Mutating an antibody Fv against an S4 domain protein

The target is an RNA-binding S4 domain-containing protein from a Saprospiraceae bacterium.

Target sequence: MIELSIQLSGQEYIELNKLLKLMNVVDSGGMANQMILDGEVKVNGNPAHEKRKKIRPGDVVAIGDHRIEVIAQDPEL

Starting Fv, numbered sequentially along each chain: VH: EVQLVESGGGLVQPGGSLRLSCAASGFTFSNYNMSWVRQAPGKGLEWVSVIRSDGRTYYADSVKGRFTISRHNSKNTLYLQMNSLRAEDTAVYYCARIGPGLDVWGQGTTVTVSS VL: DIVMTQSPSFLSASVGDRVTITCRASQGIDDLLAWYQQKPGKAPKLLIYAADFLQSGVPSRFSGSGSGTEFTLTISSLQPEDFATYYCQQQDGGGIVTFGQGTKLEIK

Predicted complex (target, then binder):
Amino acid sequence: MIELSIQLSGQEYIELNKLLKLMNVVDSGGMANQMILDGEVKVNGNPAHEKRKKIRPGDVVAIGDHRIEVIAQDPEL
Amino acid sequence: EVQLVESGGGLVQPGGSLRLSCAASGFTFSNYNMSWVRQAPGKGLEWVSVIRSDGRTYYADSVKGRFTISRHNSKNTLYLQMNSLRAEDTAVYYCARIGPGLDVWGQGTTVTVSS
Amino acid sequence: DIVMTQSPSFLSASVGDRVTITCRASQGIDDLLAWYQQKPGKAPKLLIYAADFLQSGVPSRFSGSGSGTEFTLTISSLQPEDFATYYCQQQDGGGIVTFGQGTKLEIK
């Protein structure tokens, strides 16, 4: 299991399809979208089918061998 | 804490070879895709190569066939083997981690190709 | 493949000014664009990712906007420490990375 994290700063959420593309866990943006539509991506353990699902601090996204945790920026940094 | 440190730069003649190393610390190196980026004196940033966590590699056209990126995950080390060096390869070479962007950079190591 | 073109290549401004730097992609890249700051003799530093997401530790006077092919980096009130060269970067999935040619920001 490959564990990655991303810290959001000043943003309340990141859309699921953008997160997968940004973290380079798939070969292409088209692949990310198709995998979401096919139900191959889990958010907090549940299959997600919405490409633009809002992923917020505390959420965990699983796709293939990857586990991505979204975290909030540390206060006062 | 999170740190990348390049080494292995130096002066080399055209046609020569040089191997760069990048020591990673403070994060799980094997989980991250890694990149080499170079900057010729007075010039902009130029992407050189990427190696993914699964070992797949990608190269800029200008170095393809001459440079080889590799990694040794148990040693937390990224490598760049540079063969058939040319004057235009003269640059500072940076090691960078690929997160949401190139979010961690080393200090760079200087390669000078001159006769 | 994708060419990133920055404008202007050179900018002279005063402390306190609002500064805008533009980056254009030769093809649509959604909002997968990063901005970097580089000071002389130093490695680049990530400022913005995904067009408008601020990297941790970056002052809030920096902001990004845009999508598709046109992107901007804005410094709302220029500080002495902001004199540097700024690069945009296309963030393609699959490991390919392309930088703009850079914009040098100097004190007037």

All structures and outcomes here are computed, and none has been tested experimentally.

Trial 1. Heavy Tyr32 in CDR-H1 rests against target Leu4. What does p.Tyr32Gly do? Prediction: The mutation is computed to be unfavorable. Glycine makes no stable contact, and heavy Pro100 loses target Leu22 and Met23, so the ring probably helps seat the heavy chain.

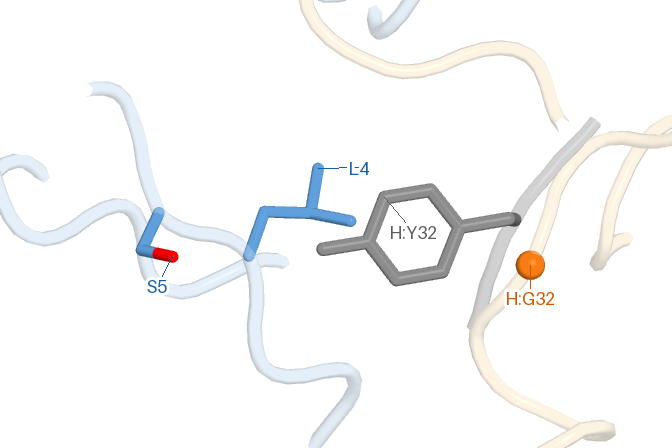
Heavy p.Tyr32Gly beside target Leu4 and Ser5, with the old side chain gray, the new one orange and target residues blue. Only one of the repeated predictions is pictured each time, with dashes for its possible hydrogen bonds; some don't hold up in repeat predictions, and the text doesn't count them.

Trial 2. Light Phe53 in CDR-L2 lies against target Leu8, Gln11, Tyr13 and Ile14, while light Gln91 in CDR-L3 grazes target Leu22. How do p.Phe53Gly and p.Gln91His fare together? Prediction: They come out far behind, and the model cannot place the binder confidently. Stripping a ring from a partly hydrophobic patch is the likelier cause, though the pair cannot be separated here.

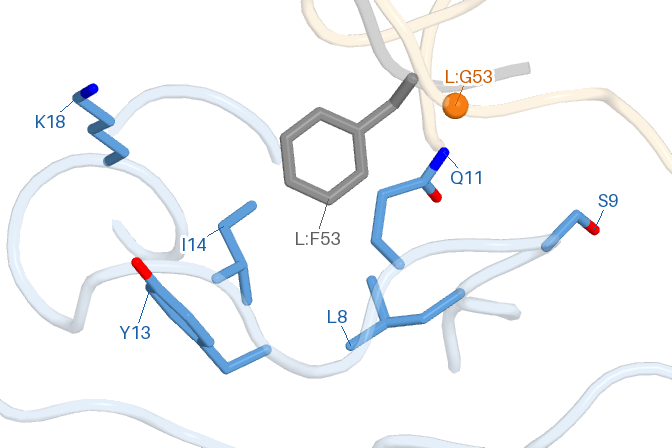
Light p.Phe53Gly with target Leu8, Gln11, Tyr13 and Ile14.

Trial 3. What if heavy Tyr32, on target Leu4, grows through p.Tyr32Trp? Prediction: The result is about level with the baseline. The binder shifts, putting tryptophan against target Ser5, Ile6, Gln7 and Ile71. New hydrogen bonds form, but heavy Arg56 loses its salt bridge to target Asp27, so gains and losses may cancel.

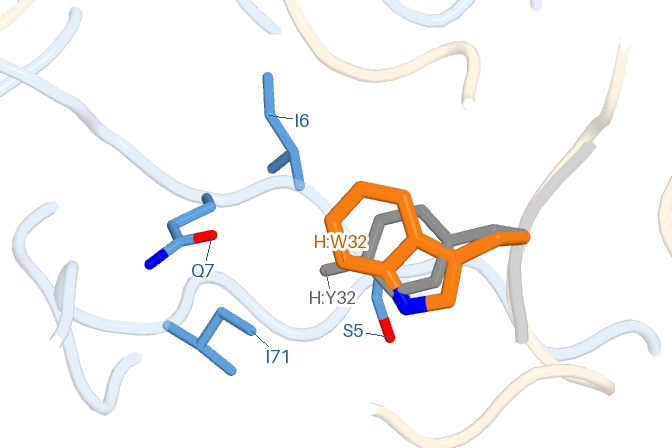
Heavy p.Tyr32Trp with target Ser5, Ile6, Gln7 and Ile71, the old binder overlaid on the new pose.

Trial 4. Light Leu54 in CDR-L2 only brushes target Ser9. What follows from p.Leu54Phe? Prediction: It is computed to be neutral. The ring skims target Ser9 and Gln11, apparently too peripheral to pack, and light Ser56 loses its hydrogen bond to target Gln7.

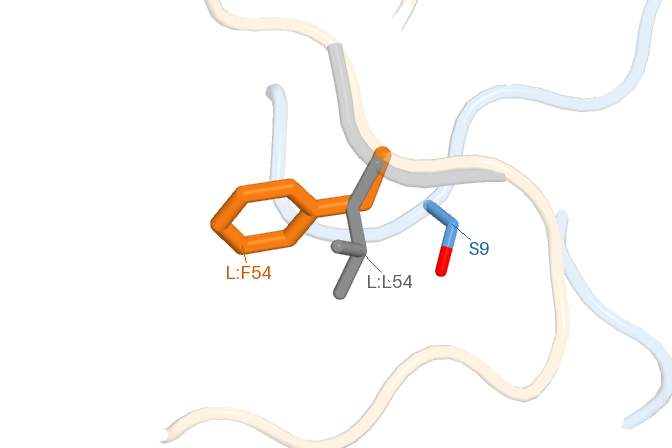
Light p.Leu54Phe near target Ser9.

Trial 5. Light Gly94 in CDR-L3 has glancing contact with target Asn24 and Asp27. How does p.Gly94Leu compare? Prediction: It comes out ahead and becomes the baseline. Leucine packs against target Asp27, and the backbones of light Asp92 and Gly93 gain hydrogen bonds to target Asn24. Replacing a flexible glycine may settle the loop against the target.

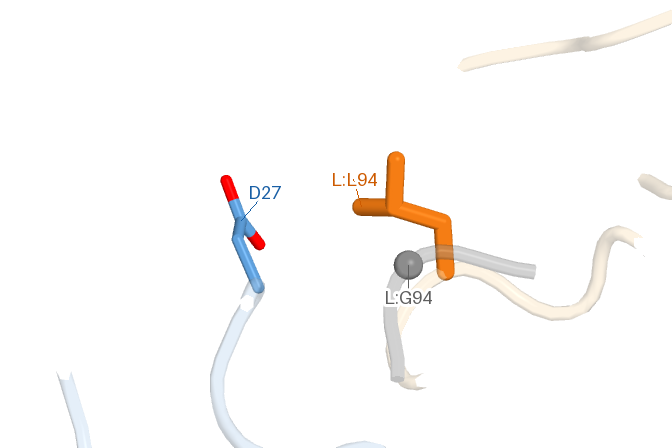
Light p.Gly94Leu beside target Asp27.

Trial 6. Heavy Gly99 in CDR-H3 grazes target Leu22, Met23 and Asn24, and light Ile96 in CDR-L3 has no stable target contact. What do heavy p.Gly99Asn and light p.Ile96Pro do? Prediction: The pair ties with the baseline. In a shifted pose, asparagine meets target Ile6 and Gln7 and hydrogen-bonds to the latter's backbone, while proline stays clear. Heavy Tyr32 loses target Leu4, perhaps offsetting the gain.

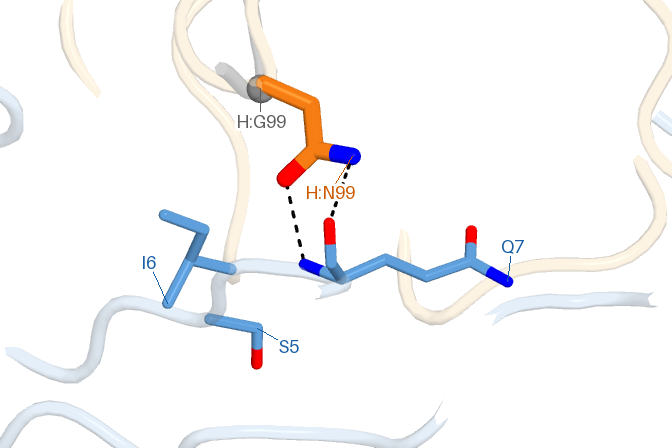
Heavy p.Gly99Asn with target Ser5, Ile6 and Gln7, the old binder overlaid on the new pose.

Trial 7. Heavy Pro100 in CDR-H3 contacts target Ile6, Leu22 and Met23, and the light Gly93 backbone bonds to target Asn24. What comes of heavy p.Pro100His with light p.Gly93Tyr? Prediction: The pair is computed to be favorable and is carried forward, although light Asp30 loses its salt bridge to target Lys21. Histidine retains target Ile6 and Leu22. Tyrosine keeps the backbone bond, covers target Lys21, Asp27, Ser28 and Gly29, and hydrogen-bonds to the Gly29 backbone. A flat, polar-tipped ring plausibly suits this surface, but neither mutation is tested alone.

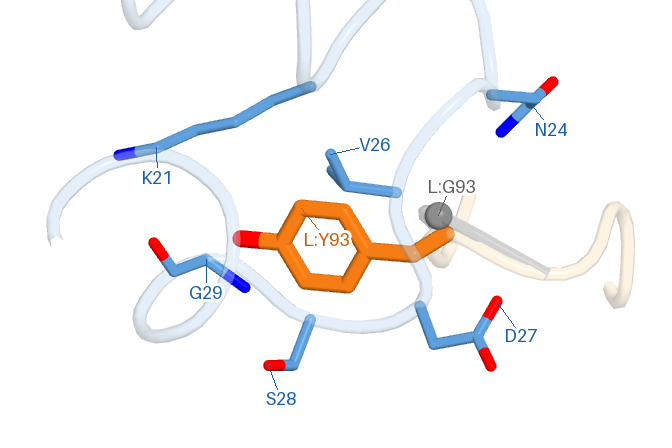
Light p.Gly93Tyr with target Lys21, Asn24 and Val26 through Gly29.

Trial 8. Heavy Tyr32 sits on target Leu4, and light Asp31 in CDR-L1 forms a salt bridge with target Lys18. How do heavy p.Tyr32His and light p.Asp31Phe fare? Prediction: They come out ahead, and both join the baseline. Histidine preserves the Leu4 contact, while phenylalanine lies against target Lys18 and Lys21. The long hydrocarbon stems of lysines can support a ring, which may outweigh an exposed salt bridge, though the credit belongs to the pair.

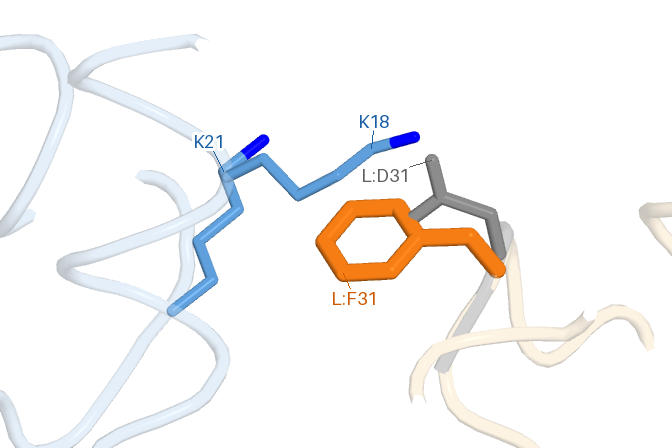
Light p.Asp31Phe beside target Lys18 and Lys21.

Trial 9. Light Asp92 in CDR-L3 bonds to target Asn24 through its backbone. What is the effect of p.Asp92Val? Prediction: This is computed to be unfavorable. Valine makes no lasting contact, light Tyr93 loses its bond to target Asn24 and its packing on Gly29, and light Phe53 loses a contact with target Lys18. Aspartate may hold the loop in the shape those backbone bonds need.

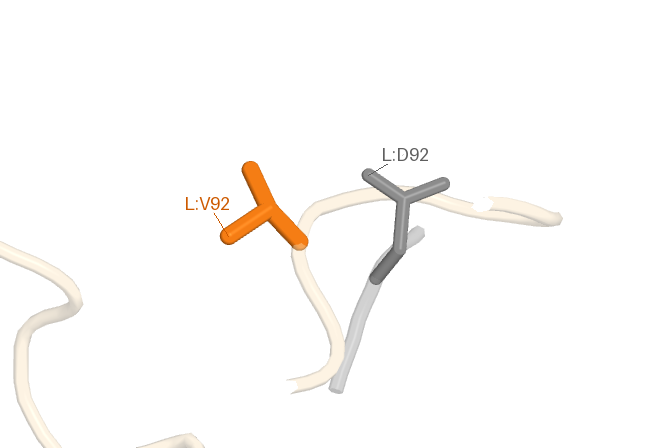
Light p.Asp92Val, with no target residue near enough to draw.

Trial 10. Heavy Ser53 in CDR-H2 just reaches target Ile2. What does p.Ser53Tyr change? Prediction: It comes out even. Tyrosine packs against target Ile2 and His66, but extra contact at this edge seems to add little.

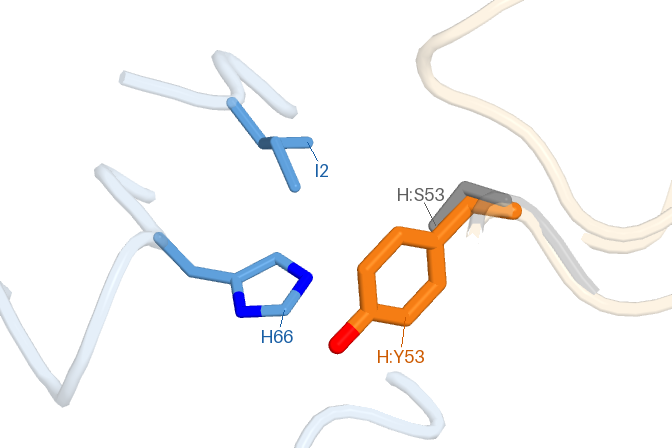
Heavy p.Ser53Tyr with target Ile2 and His66.

Trial 11. Light Asp30 in CDR-L1 now only grazes target Lys21, and light Leu94 rests on target Asp27. What happens with p.Asp30Phe and p.Leu94Pro? Prediction: The pair is computed to be strongly unfavorable, leaving no reliable pose. Proline could distort CDR-L3, or another ring could crowd target Lys21; the trial cannot distinguish these.

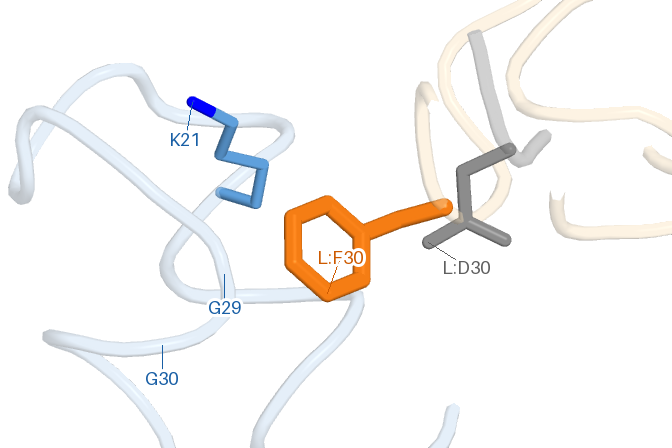
Light p.Asp30Phe with target Lys21, Gly29 and Gly30.

Trial 12. Heavy Gly99 skims target Leu22 through Asn24, and light Val97 in CDR-L3 has no steady hold on the target. How do heavy p.Gly99Asn and light p.Val97Leu compare? Prediction: They match the baseline. Asparagine hydrogen-bonds to the target Ser5 backbone and leucine stays out of contact. The added bond may merely replace one to water.

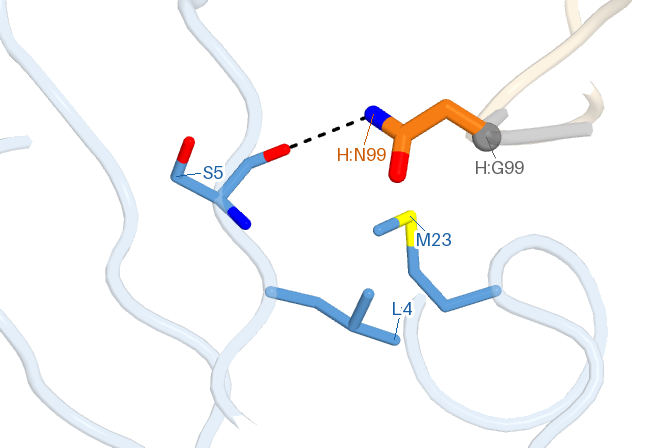
Heavy p.Gly99Asn with target Leu4, Ser5 and Met23.

Trial 13. Heavy Ser53 brushes target Ile2, and light Gln91 brushes target Leu22. What do heavy p.Ser53Tyr and light p.Gln91His yield? Prediction: The combination is computed to be neutral. Tyrosine again meets target Ile2 and His66, and histidine grazes target Leu22 and Asn24. Tolerance of this histidine points toward the loss of light Phe53 as the problem in trial 2.

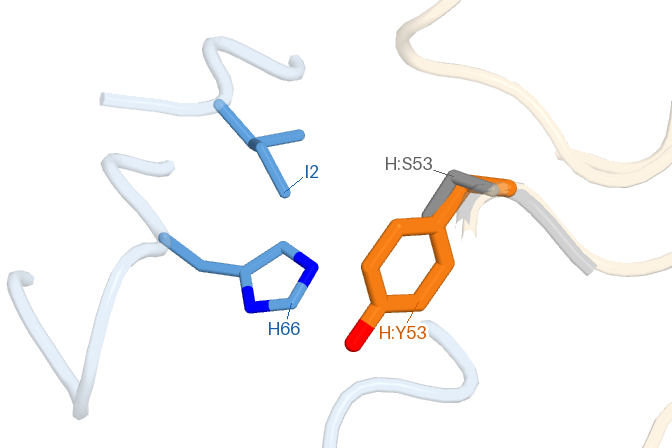
Heavy p.Ser53Tyr beside target Ile2 and His66.

Trial 14. Heavy Tyr58 in CDR-H2 has no stable target contact, and heavy Gly99 lightly touches target Leu22 through Asn24. What results from p.Tyr58Ser with p.Gly99Asn? Prediction: The design comes out far behind. The pose shifts, asparagine reaches target Ile6 and the Gln7 backbone, heavy His32 leaves target Leu4, and serine makes no steady contact. A similar shift was neutral in trial 6, so the contacts do not explain the drop. Heavy Tyr58 may support the antibody's own structure.

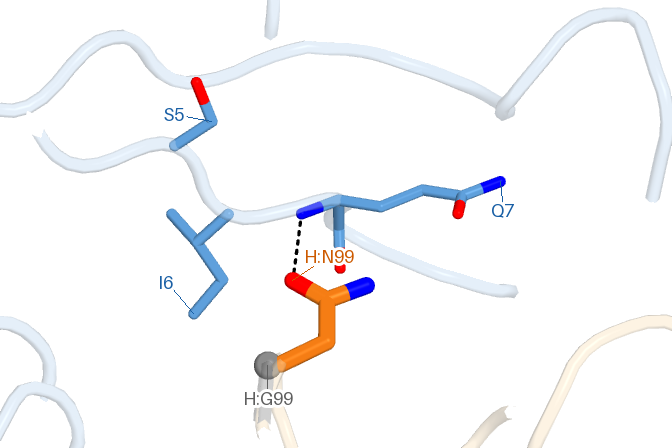
Heavy p.Gly99Asn with target Ser5, Ile6 and Gln7, the old binder superimposed on the new pose.

Trial 15. Heavy Ser53 grazes target Ile2, and light Gln55 in CDR-L2 grazes target Ser9. How does heavy p.Ser53Tyr fare with light p.Gln55Glu? Prediction: The pair finishes level. Tyrosine packs against target Ile2 and His66 once more, while glutamate only brushes target Ser9 and apparently finds no partner for its charge.

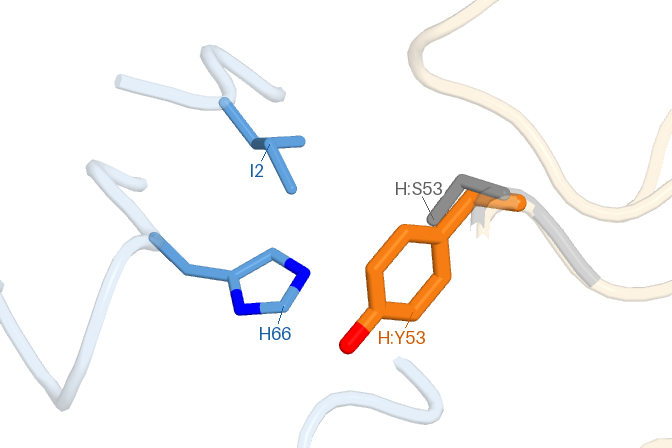
Heavy p.Ser53Tyr near target Ile2 and His66.

Trial 16. Light Phe53 contacts target Leu8, Gln11, Ile14 and Lys18. Light Tyr93 covers target Lys21 and Val26 through Gly29, with hydrogen bonds to Asn24 and Gly29. What do p.Phe53Thr and p.Tyr93Leu do? Prediction: They are computed to be strongly unfavorable, and the binder's placement becomes uncertain. Smaller side chains probably cannot cover what the two rings did, though each mutation's share is unknown.

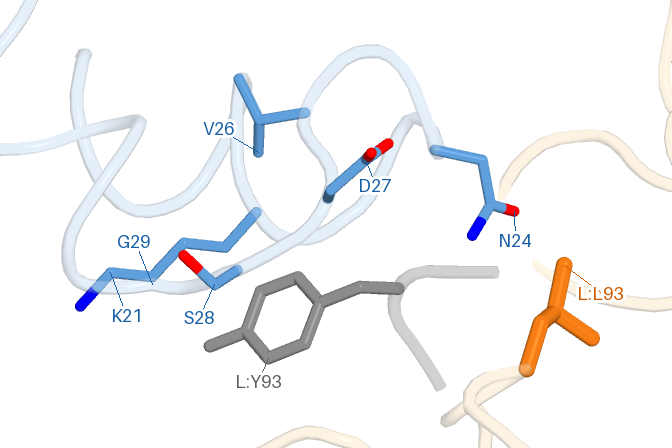
Light p.Tyr93Leu with target Lys21, Asn24 and Val26 through Gly29, the variant overlaid on the earlier design's pose.

Trial 17. Heavy Gly99 skims target Leu22 through Asn24, and the light Asp92 backbone bonds to target Asn24. What follows from heavy p.Gly99Gln and light p.Asp92Glu? Prediction: The pair comes out behind. Glutamine bonds to the target Ser5 backbone and packs against Met23, but light positions 92 and 93 both lose their bonds to target Asn24. This echoes trial 9 and suggests that aspartate's length matters, beyond its charge, although the glutamine may contribute.

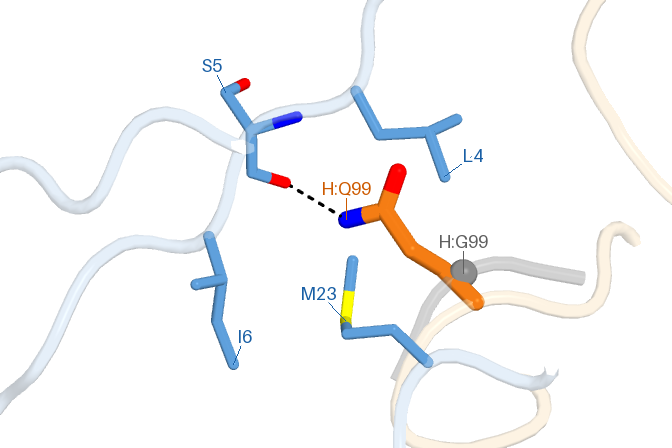
Heavy p.Gly99Gln with target Leu4, Ser5, Ile6 and Met23.

The best design is the baseline from trial 8, which carries heavy p.Tyr32His and p.Pro100His and light p.Asp31Phe, p.Gly93Tyr and p.Gly94Leu. It comes out far ahead of the start in the prediction, with a confidently modelled interface.

Final sequence: VH: EVQLVESGGGLVQPGGSLRLSCAASGFTFSNHNMSWVRQAPGKGLEWVSVIRSDGRTYYADSVKGRFTISRHNSKNTLYLQMNSLRAEDTAVYYCARIGHGLDVWGQGTTVTVSS VL: DIVMTQSPSFLSASVGDRVTITCRASQGIDFLLAWYQQKPGKAPKLLIYAADFLQSGVPSRFSGSGSGTEFTLTISSLQPEDFATYYCQQQDYLGIVTFGQGTKLEIK

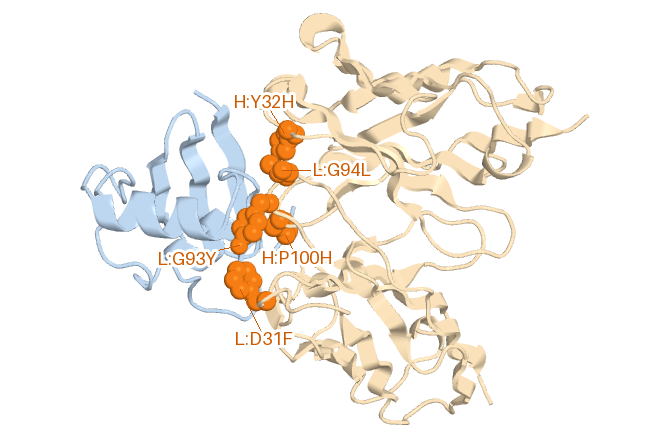
The final complex, with the target pale blue, the binder pale orange and side chains that differ from the start as orange spheres.

The predictions favor aromatic coverage by the light chain: Phe53 over target Leu8 and Ile14, Phe31 against target Lys18 and Lys21, and Tyr93 along target Val26 through Gly29. Light Leu94 adds packing on target Asp27, and light Asp92 appears to maintain the backbone bonds to target Asn24. They also favor a ring at heavy position 32 on target Leu4. The best design covers target Ile6 and Leu22 with heavy His100 and light Tyr49, and keeps heavy Arg52 bonded to the target Asn24 backbone and heavy Arg56 paired with target Asp27.

The predictions argue against glycine at heavy 32, shrinking light Phe53 or Tyr93, and replacing light Asp92. Light p.Asp30Phe, light p.Leu94Pro and heavy p.Tyr58Ser also warrant caution, though each is seen only in a pair. Added contacts at heavy 53 or 99 bring no computed gain.